# Fitting a minibinder to a Streptomyces Mrr domain

The surface we are looking at is made of a beta strand, the helices beside it and a proline-rich loop running off its end. It belongs to our target, a restriction endonuclease type IV Mrr domain-containing protein from Streptomyces.

Here is the target: MTRSAERTPTDPKWRVYEKAVAEYVRQLDPGVTVEHDQRLPGLLSGRPRQIDVLVRGKLAGETILIVWECKDYARAVGLGTVEEFISKLVDVGANKGVLIASCGFTEAAIRRLENTAQPRVNAYMFRVGPPPPKARYEDLDDWLD

And here is our starting minibinder, 63 residues long: MMTVEIWMLINGKSYDFFVYLETDELKYRDEKGELKDASEFEGPKDVLKIAKKKKKVILELYR

A model of the two together, with the target as the first chain:
């Protein structure tokens, strides 16, 4: 008989987090369609693209597509992953993207996201710890070395 | 004091909120870099709603 089957439990924080995200979407607009694990044709690539959460709705008679991706990475999401997500949005004709990372984003990834206007991308991350010092504008770190 | 930082990039603008785990407070960092209570938040109401929803989830995760 083997007793070593005690693997790490599923992280309940991530599962609760995904549920909260799904409920948030439903609260924003109960008239939209929310679908999980969908595939859309890549209009530019010709290949099917996998979508974690697809939101469809109508605004003034026009169809709106919002694509959500949750990245459960053990480390910060990097520039390449962000650019891949933005490219996927363009490929499937999404109007807006939402990118969620459990371990945050690298500096380059954040900069890329902040400078992306079409399609617009909302991004979220969690960090645990004390609040960081005052905003970057007061960067006084030239004395570090 | 332990906090969970909620950094959000929404429509090309970043917003920075902090959930205080010991007091259940929600604060945000204004454009001058000062931490203020979320009741003083003057940005889009949708952003504040997102932050409050995340606060609720975070507090449940850390109980």
């Amino acid at each position: 008989m083997t007793r070593s089957a005690e693997r790490t439990p599923t992280d309940p924080k991530w599962r609760v987090y995904e549920k909260a995200v799904a409920e948030y979407v439903r609260q924003l607009d109960p008239g939209v369609t929310v679908e999980h694990d969908q595939r859309l044709p890549g209009l530019l690539s010709g290949r099917p693209r996998q979508i974690d959460v697809l939101v469809r709705g109508k605004l003034a008679g026009e169809t709106i597509l919002i694509v959500w991706e949750c990245k459960d990475y053990a480390r910060a999401v990097g520039l390449g992953t962000v650019e891949e997500f933005i490219s996927k949005l363009v490929d499937v004709g999404a109007n807006k993207g939402v990118l969620i990372a459990s371990c945050g984003f690298t500096e380059a990834a954040i900069r890329r996201l902040e400078n992306t206007a079409q399609p617009r991308v909302n991004a979220y991350m969690f960090r645990v710890g004390p609040p960081p010092p005052k905003a970057r504008y007061e960067d006084l770190d030239d004395w570090l070395d | 004091m332990m906090t969970v930082e909620i950094w959000m990039l929404i429509n090309g603008k970043s917003y920075d909120f902090f959930v205080y785990l010991e007091t259940d407070e929600l604060k945000y960092r204004d454009e001058k870099g000062e931490l203020k209570d979320a009741s003083e938040f003057e940005g889009p109401k949708d952003v504040l709603k997102i932050a409050k929803k995340k606060k609720k989830v975070i507090l449940e995760l850390y109980r």

Every structure we discuss is computed, and every change in binding is a prediction rather than a measurement. Each trial mutates the best design so far, which we call the reference, and is compared with it. We begin with the starting design, which has no reliable placement on the target.

## 1. E5->W

We replace E5, in the binder's first strand, with tryptophan. Without a dependable starting pose, we cannot say what the glutamate touches.

Predicted affinity rises, and this becomes the reference. W5 lies against target M125 and P132, and its backbone hydrogen-bonds to that of target R127. The broad ring may help an unsettled binder find a place along the target's strand.

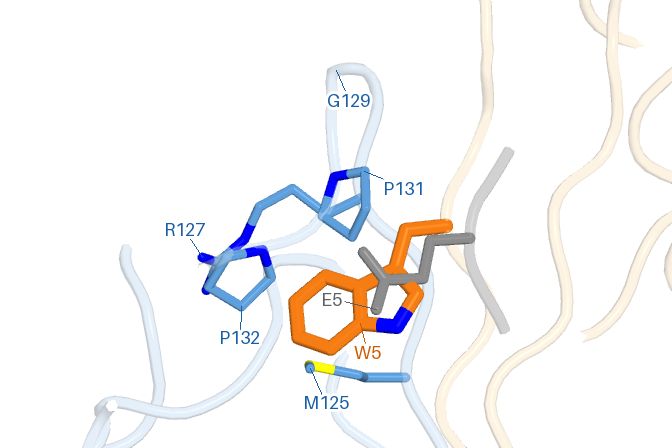
E5->W near target M125, R127 and P132, with the old side chain gray, the new one orange and target residues blue. The close-ups each come from a single predicted structure, whose polar contacts are dashed; a bond that most other predictions lack is treated as absent in the text.

## 2. K54->W

Now we move to the binder's helix and put tryptophan at position 54. The lysine there hydrogen-bonds to target Y17 and rests against Y124.

The predicted effect is large and positive, so we carry W54 forward. It nestles among target Y24, I100, Y124 and F126, while binder I50 also reaches Y124. This largely aromatic patch probably suits a flat, nonpolar ring much better than a flexible, charged chain.

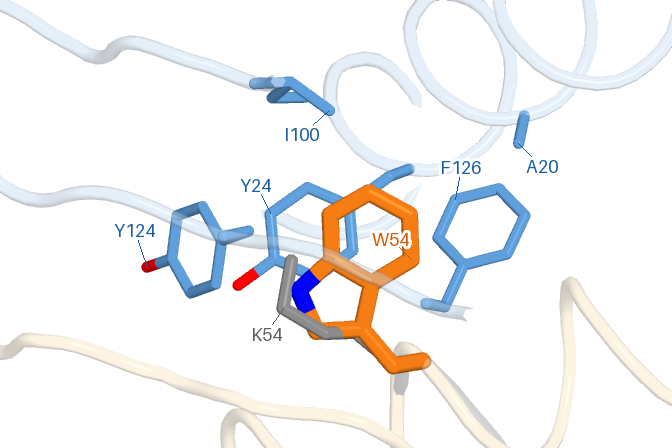
K54->W among target Y24, I100, Y124 and F126, with the old binder laid onto the new pose.

## 3. K53->W

Next door, binder K53 touches target Y24 and L28. What does tryptophan do here?

Predicted affinity is essentially unchanged, and the reference stays. W53 spreads over target A20, E23, Y24 and Q27, and binder V57 and L61 gain contacts. But binder W7, I10 and W54 lose target Y124, N122 and Y24, respectively, so gains and losses may cancel.

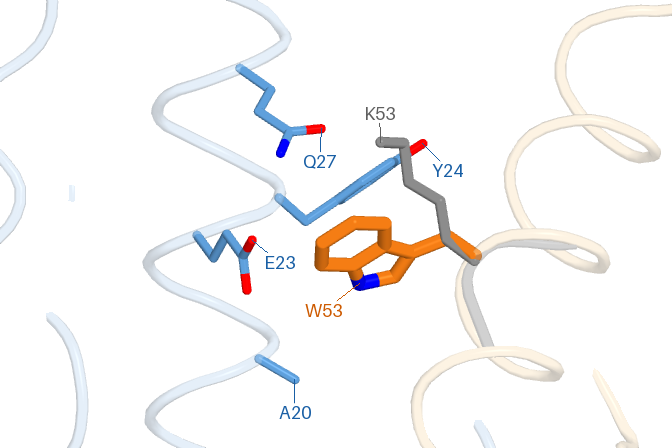
K53->W beside target A20, E23, Y24 and Q27, with the old binder laid onto the new pose.

## 4. M2->L + W54->F

Here we have two mutations. Binder M2, in a loop, only grazes target V128, while W54 sits among target Y24, I100, Y124 and F126.

Together they make predicted affinity fall. L2 still just brushes V128. F54 keeps the aromatic partners but misses I100, and binder V57 loses target Y24. The smaller ring is a plausible cause, although we cannot separate the two mutations.

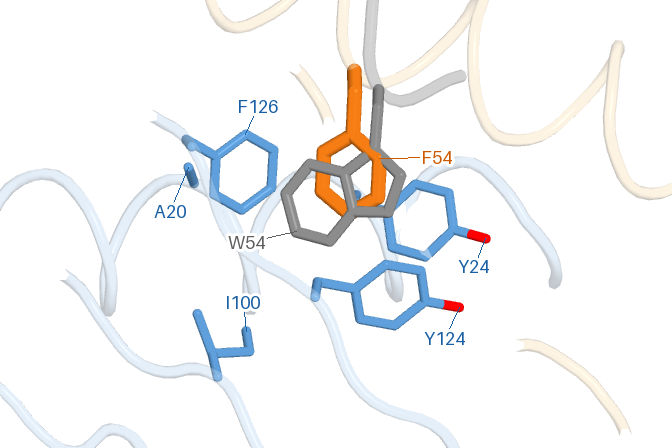
W54->F among target Y24, I100, Y124 and F126.

## 5. L9->P + W54->L

Binder L9, in the first strand, touches target L113, E114 and A123, and bonds to A123 backbone to backbone. It becomes proline, while W54, in its aromatic patch, becomes leucine.

Predicted affinity falls steeply. The pose shifts: P9 touches target I110 and A123 without the backbone bond, and L54 keeps only Y24 and F126. Binder W5 finds target L140, but W7 loses target I110, A123 and Y124. Proline has no amide hydrogen for strand pairing, and leucine fills less space than tryptophan; either or both could be responsible.

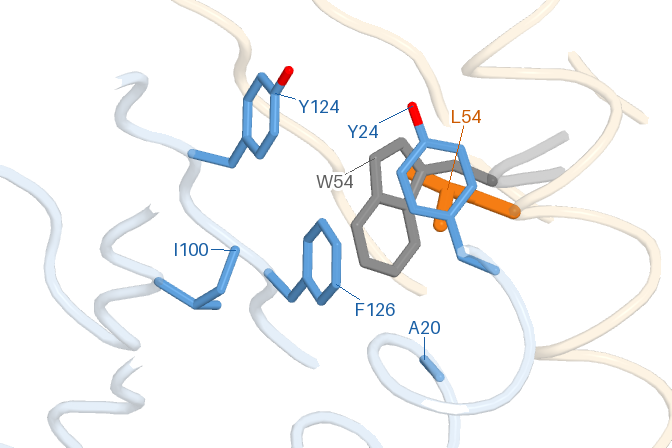
W54->L with target Y24, I100, Y124 and F126.

## 6. Y62->K

At the end of the binder's helix, Y62 leans on target V16 and V128. We swap it for lysine.

The predicted effect is negative. K62 makes no lasting contact with the target, presumably because valines offer a nonpolar surface for a ring and nothing to pair with a charge.

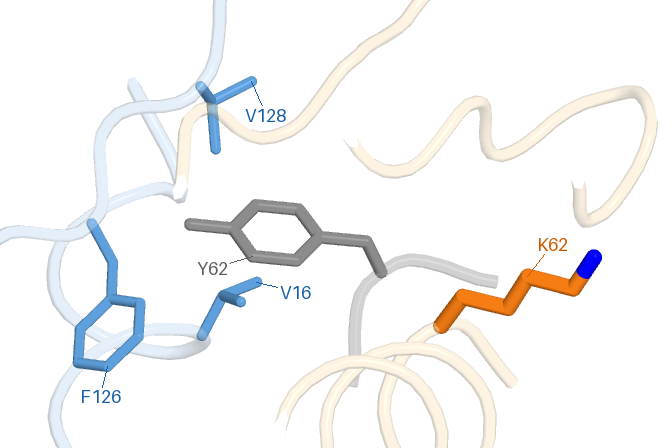
Y62->K near target V16, F126 and V128.

## 7. I10->M

Back on the first strand, binder I10 touches target N122 and Y124, and we try methionine.

Predicted affinity falls. M10 has the same partners, so the contacts do not explain the result. One possibility is that beta-branched isoleucine better supports the strand's shape.

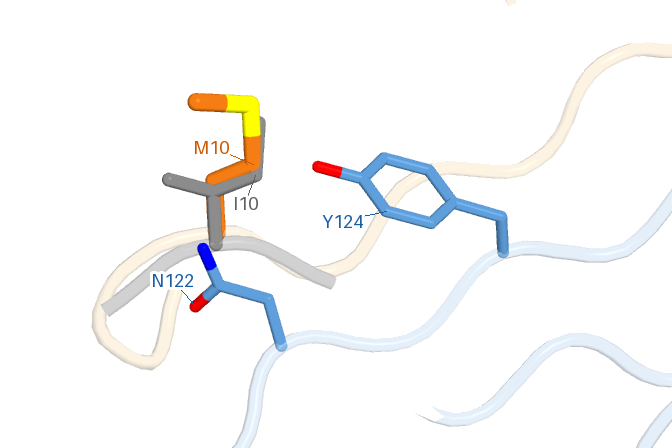
I10->M beside target N122 and Y124.

## 8. L9->I

Binder L9, lying against target L113, E114 and A123, now becomes its isomer, isoleucine.

The predicted effect is negative. I9 keeps the backbone bond but trades its packing against A123 for target I110. Binder W7 loses target A123 and Y124, though T3 gains target P131. Branching closer to the backbone may disturb how this stretch of strand sits.

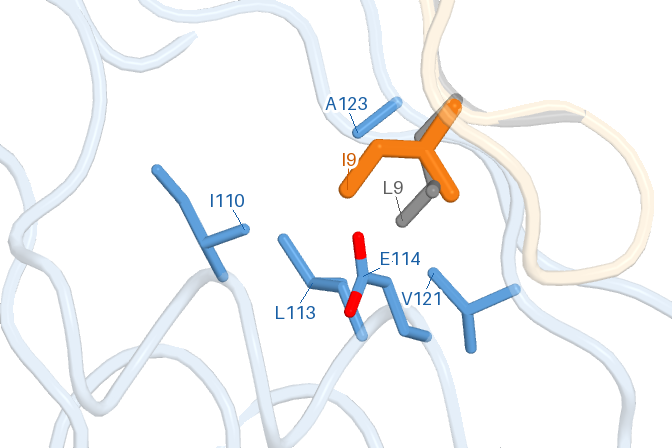
L9->I among target I110, L113, E114 and A123.

## 9. I10->T

We return to binder I10, against target N122 and Y124, with threonine, which is also beta-branched but smaller and polar.

Here predicted affinity falls. T10 keeps N122 and loses Y124. Taken with the methionine result, this suggests that the position benefits from both isoleucine's shape and its nonpolar bulk.

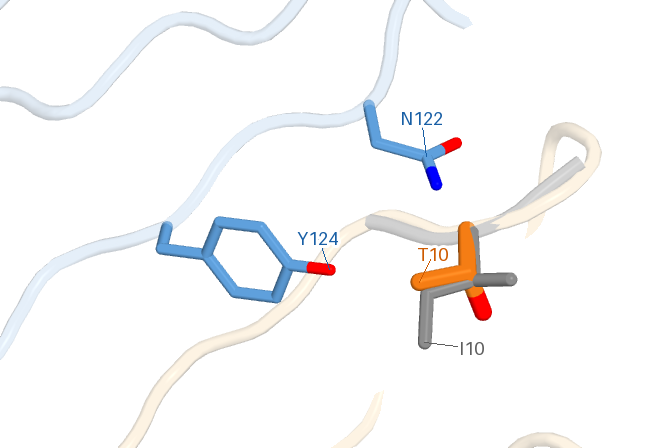
I10->T next to target N122 and Y124.

## 10. W54->M

This time binder W54 changes alone. Methionine replaces the ring that contacts target Y24, I100, Y124 and F126.

We see a fall in predicted affinity. M54 merely skims target Y17. Binder W7 loses target Y124 and V57 loses target Y24, while V4 picks up target V128. Being hydrophobic is apparently not enough here; the patch seems to favor a broad, rigid ring.

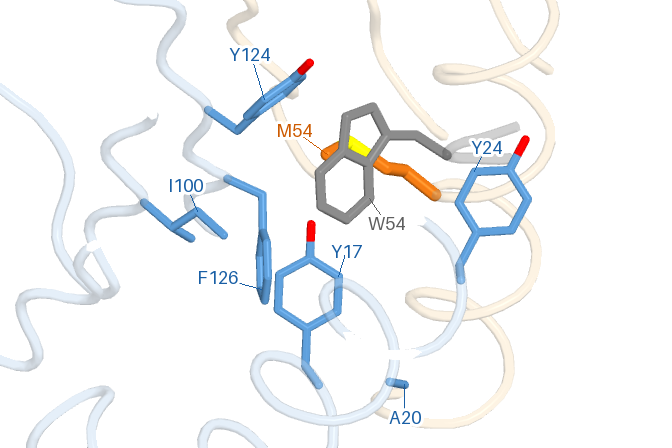
W54->M with target Y17, Y24, I100, Y124 and F126.

## 11. L35->F

In the binder's fourth strand, L35 rests on target P131. We enlarge it to phenylalanine.

Predicted affinity holds level, and we keep leucine. F35 touches the same proline, and binder E31 gains a backbone hydrogen bond to target K134. The ring seems to find little that leucine does not already cover.

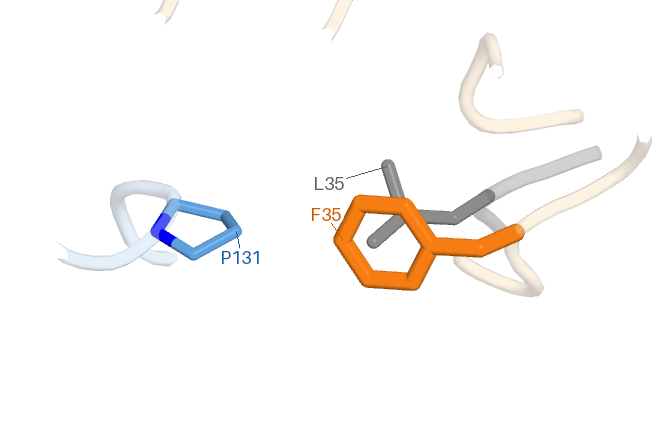
L35->F beside target P131.

## 12. K56->N

K56, on the binder's helix, makes only glancing contact with target Q27. It becomes asparagine.

The predicted effect is neutral, leaving the reference in place. N56 has no persistent target contact, while binder T3 gains target P131. There was probably little to lose at this position.

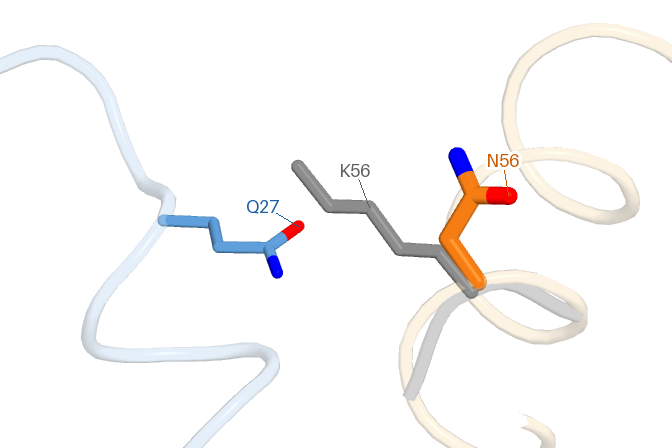
K56->N near target Q27.

## 13. T3->S

Binder T3, early in the first strand, hydrogen-bonds to the backbone of target G129 through both its backbone and its side chain. Serine removes a methyl group.

There is no real change in predicted affinity, so threonine stays. S3 preserves the bonds to G129, which suggests that the hydroxyl matters more than the methyl.

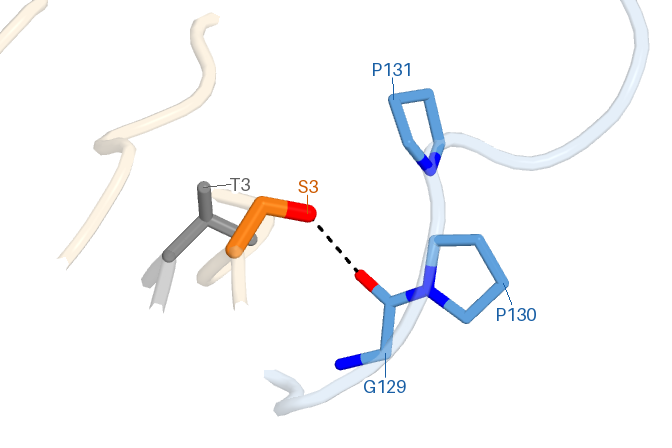
T3->S alongside target G129, P130 and P131.

## 14. L9->A

Now we shorten binder L9, the neighbor of target L113, E114 and A123, to alanine.

The predicted effect is strongly negative. A9 retains the backbone bond to A123, but its side-chain packing is gone, and new contacts from binder T3, S14 and R29 do not compensate. We can infer that this site needs a side chain long enough to reach the target's helix, in addition to strand pairing.

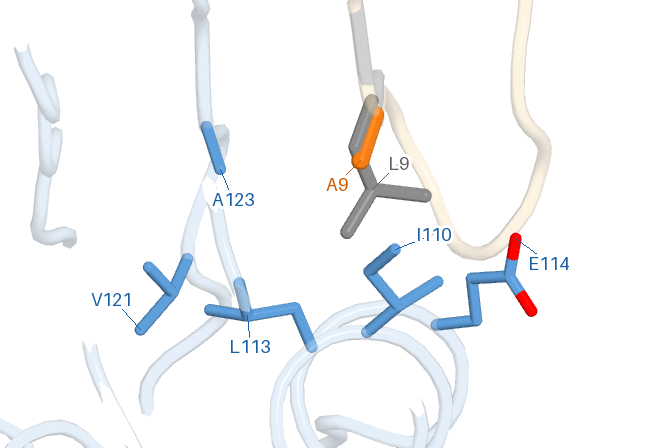
L9->A facing target L113, E114 and A123.

## 15. L9->M + K53->S

Methionine replaces binder L9, against target L113, E114 and A123. In the helix, serine replaces binder K53, against target Y24 and L28.

Predicted affinity rises, and both mutations enter the reference. Each new residue keeps its predecessor's partners. Binder T3 gains target P131, while I10 loses target N122 and Y124, so the contacts offer no clear explanation. Flexible methionine may fit more comfortably, or serine may spare a charge from a nonpolar neighborhood, but neither is tested alone.

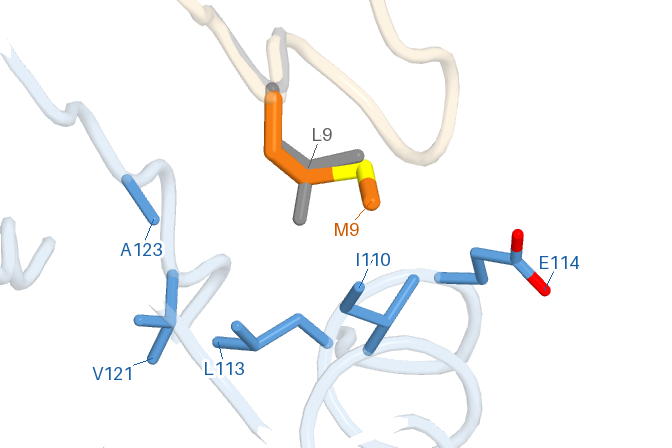
L9->M among target L113, E114 and A123.

## 16. V57->I

Binder V57 faces the target helix at A20, E23 and Y24. Isoleucine adds one carbon.

Predicted affinity stays about where it is, and so does the reference. I57 keeps those neighbors and adds target Q27, but binder K56 loses Q27 and S53 loses target L28. The extra bulk appears simply to redistribute contact.

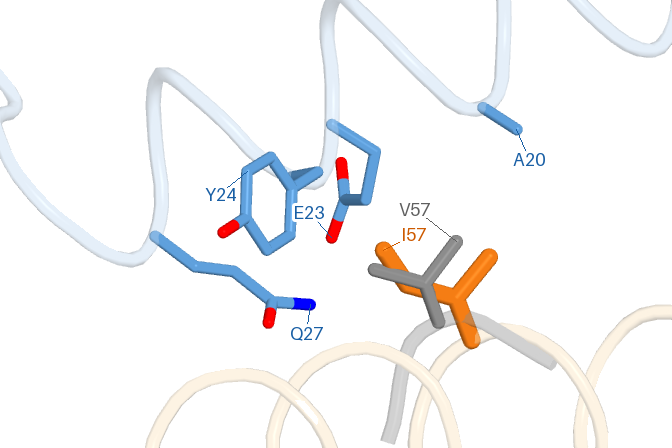
V57->I against target A20, E23, Y24 and Q27.

## 17. W5->E

Binder W5 currently touches target M125, R127 and P132, with a backbone bond to R127. We change it back to the original glutamate.

The predicted effect is positive, giving us a new reference. E5 keeps only the backbone bond. Binder M1 and M2 now touch target P131 and G129, and T3 hydrogen-bonds to the backbone of target P130. Meanwhile, binder F18 and L35 lose P131, and R29 loses its bond to target P132.

How can both directions be favored? The background differs. Tryptophan may have helped when there was no settled pose, whereas now, with the later mutations present, removing it may let the binder's N-terminus sit closer to the target loop.

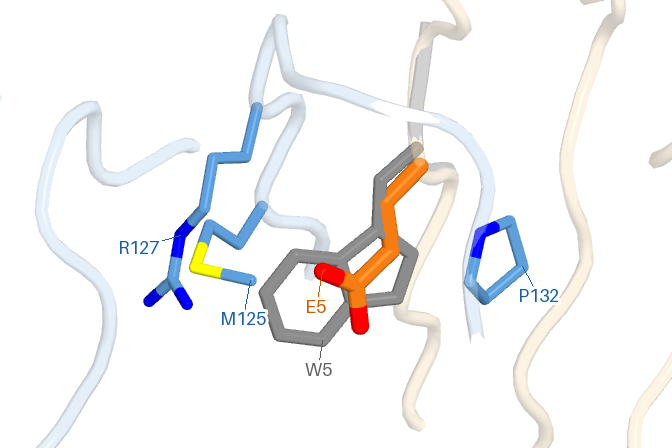
W5->E near target M125, R127 and P132.

## 18. T3->Y

In this reference, binder T3 hydrogen-bonds to the backbones of target G129 and P130 and touches P131. We try tyrosine.

Predicted affinity falls. Y3 lies against G129 and P130 and keeps the backbone pairing, but the side-chain hydrogen bonds disappear. Binder M1, M2 and F18 also lose loop contacts, though E5 gains packing with target R127. Unlike serine, tyrosine probably holds its hydroxyl too far out to stand in for threonine.

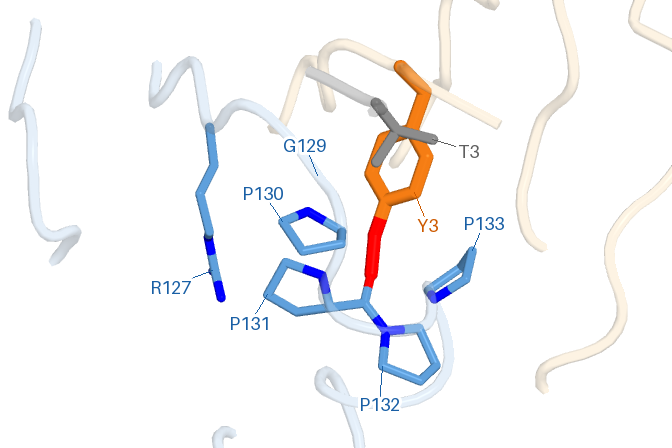
T3->Y alongside target R127, G129, P130, P131 and P132.

## 19. I50->V

On the binder's helix, I50 meets target Y24 and Y124. Valine trims it by one carbon.

The predicted effect is negligible, and we retain isoleucine. V50 reaches both tyrosines, although binder I10 loses Y124. Either branched side chain seems adequate here.

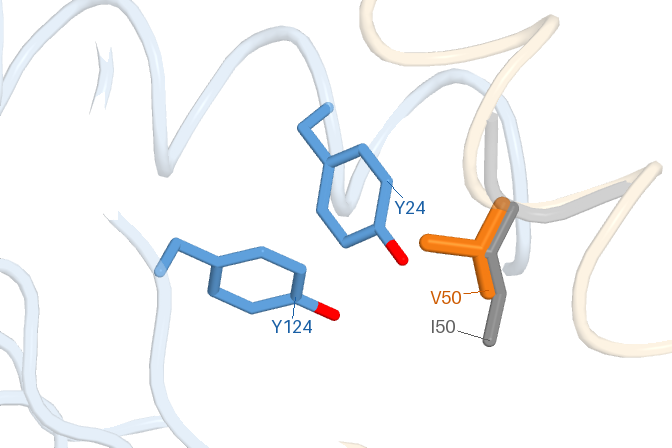
I50->V beside target Y24 and Y124.

## What this target wants from a binder

Our best design is the reference from trial 17. It carries L9->M + K53->S + K54->W, with position 5 back at glutamate. Its predicted affinity is far above that of the start, and its interface is modelled with confidence.

Here is its sequence: MMTVEIWMMINGKSYDFFVYLETDELKYRDEKGELKDASEFEGPKDVLKIAKSWKKVILELYR

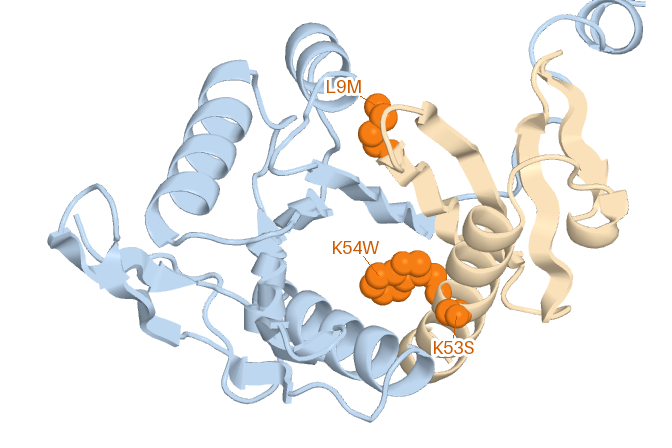
The whole final complex, with the target pale blue, the binder pale orange and the side chains that differ from the start as orange spheres.

First, the predictions favor a binder strand that pairs with the target's: binder T3, E5, W7 and M9 make backbone bonds to target G129, R127, M125 and A123. Along it, they favor a short hydroxyl-bearing side chain at position 3, leucine or methionine at 9, and isoleucine at 10. Methionine's advantage is seen only together with S53. Binder W7 spreads across target F105, I110 and the strand, but is never varied.

Second, they favor a helix anchored by tryptophan at 54, which ends up among target A20, V21, Y24, W68, Y124 and F126. Isoleucine or valine serves at binder positions 50 and 57, and tyrosine is preferred to lysine at 62. Extra bulk at 35 or 53 brings no predicted gain.

Finally, the predictions argue against shrinking binder W54, against alanine, isoleucine and probably proline at 9, against methionine or threonine at 10, and against a large ring at 3. Once the rest of this interface is in place, they also favor glutamate over tryptophan at 5, so an early gain is worth revisiting when its surroundings change.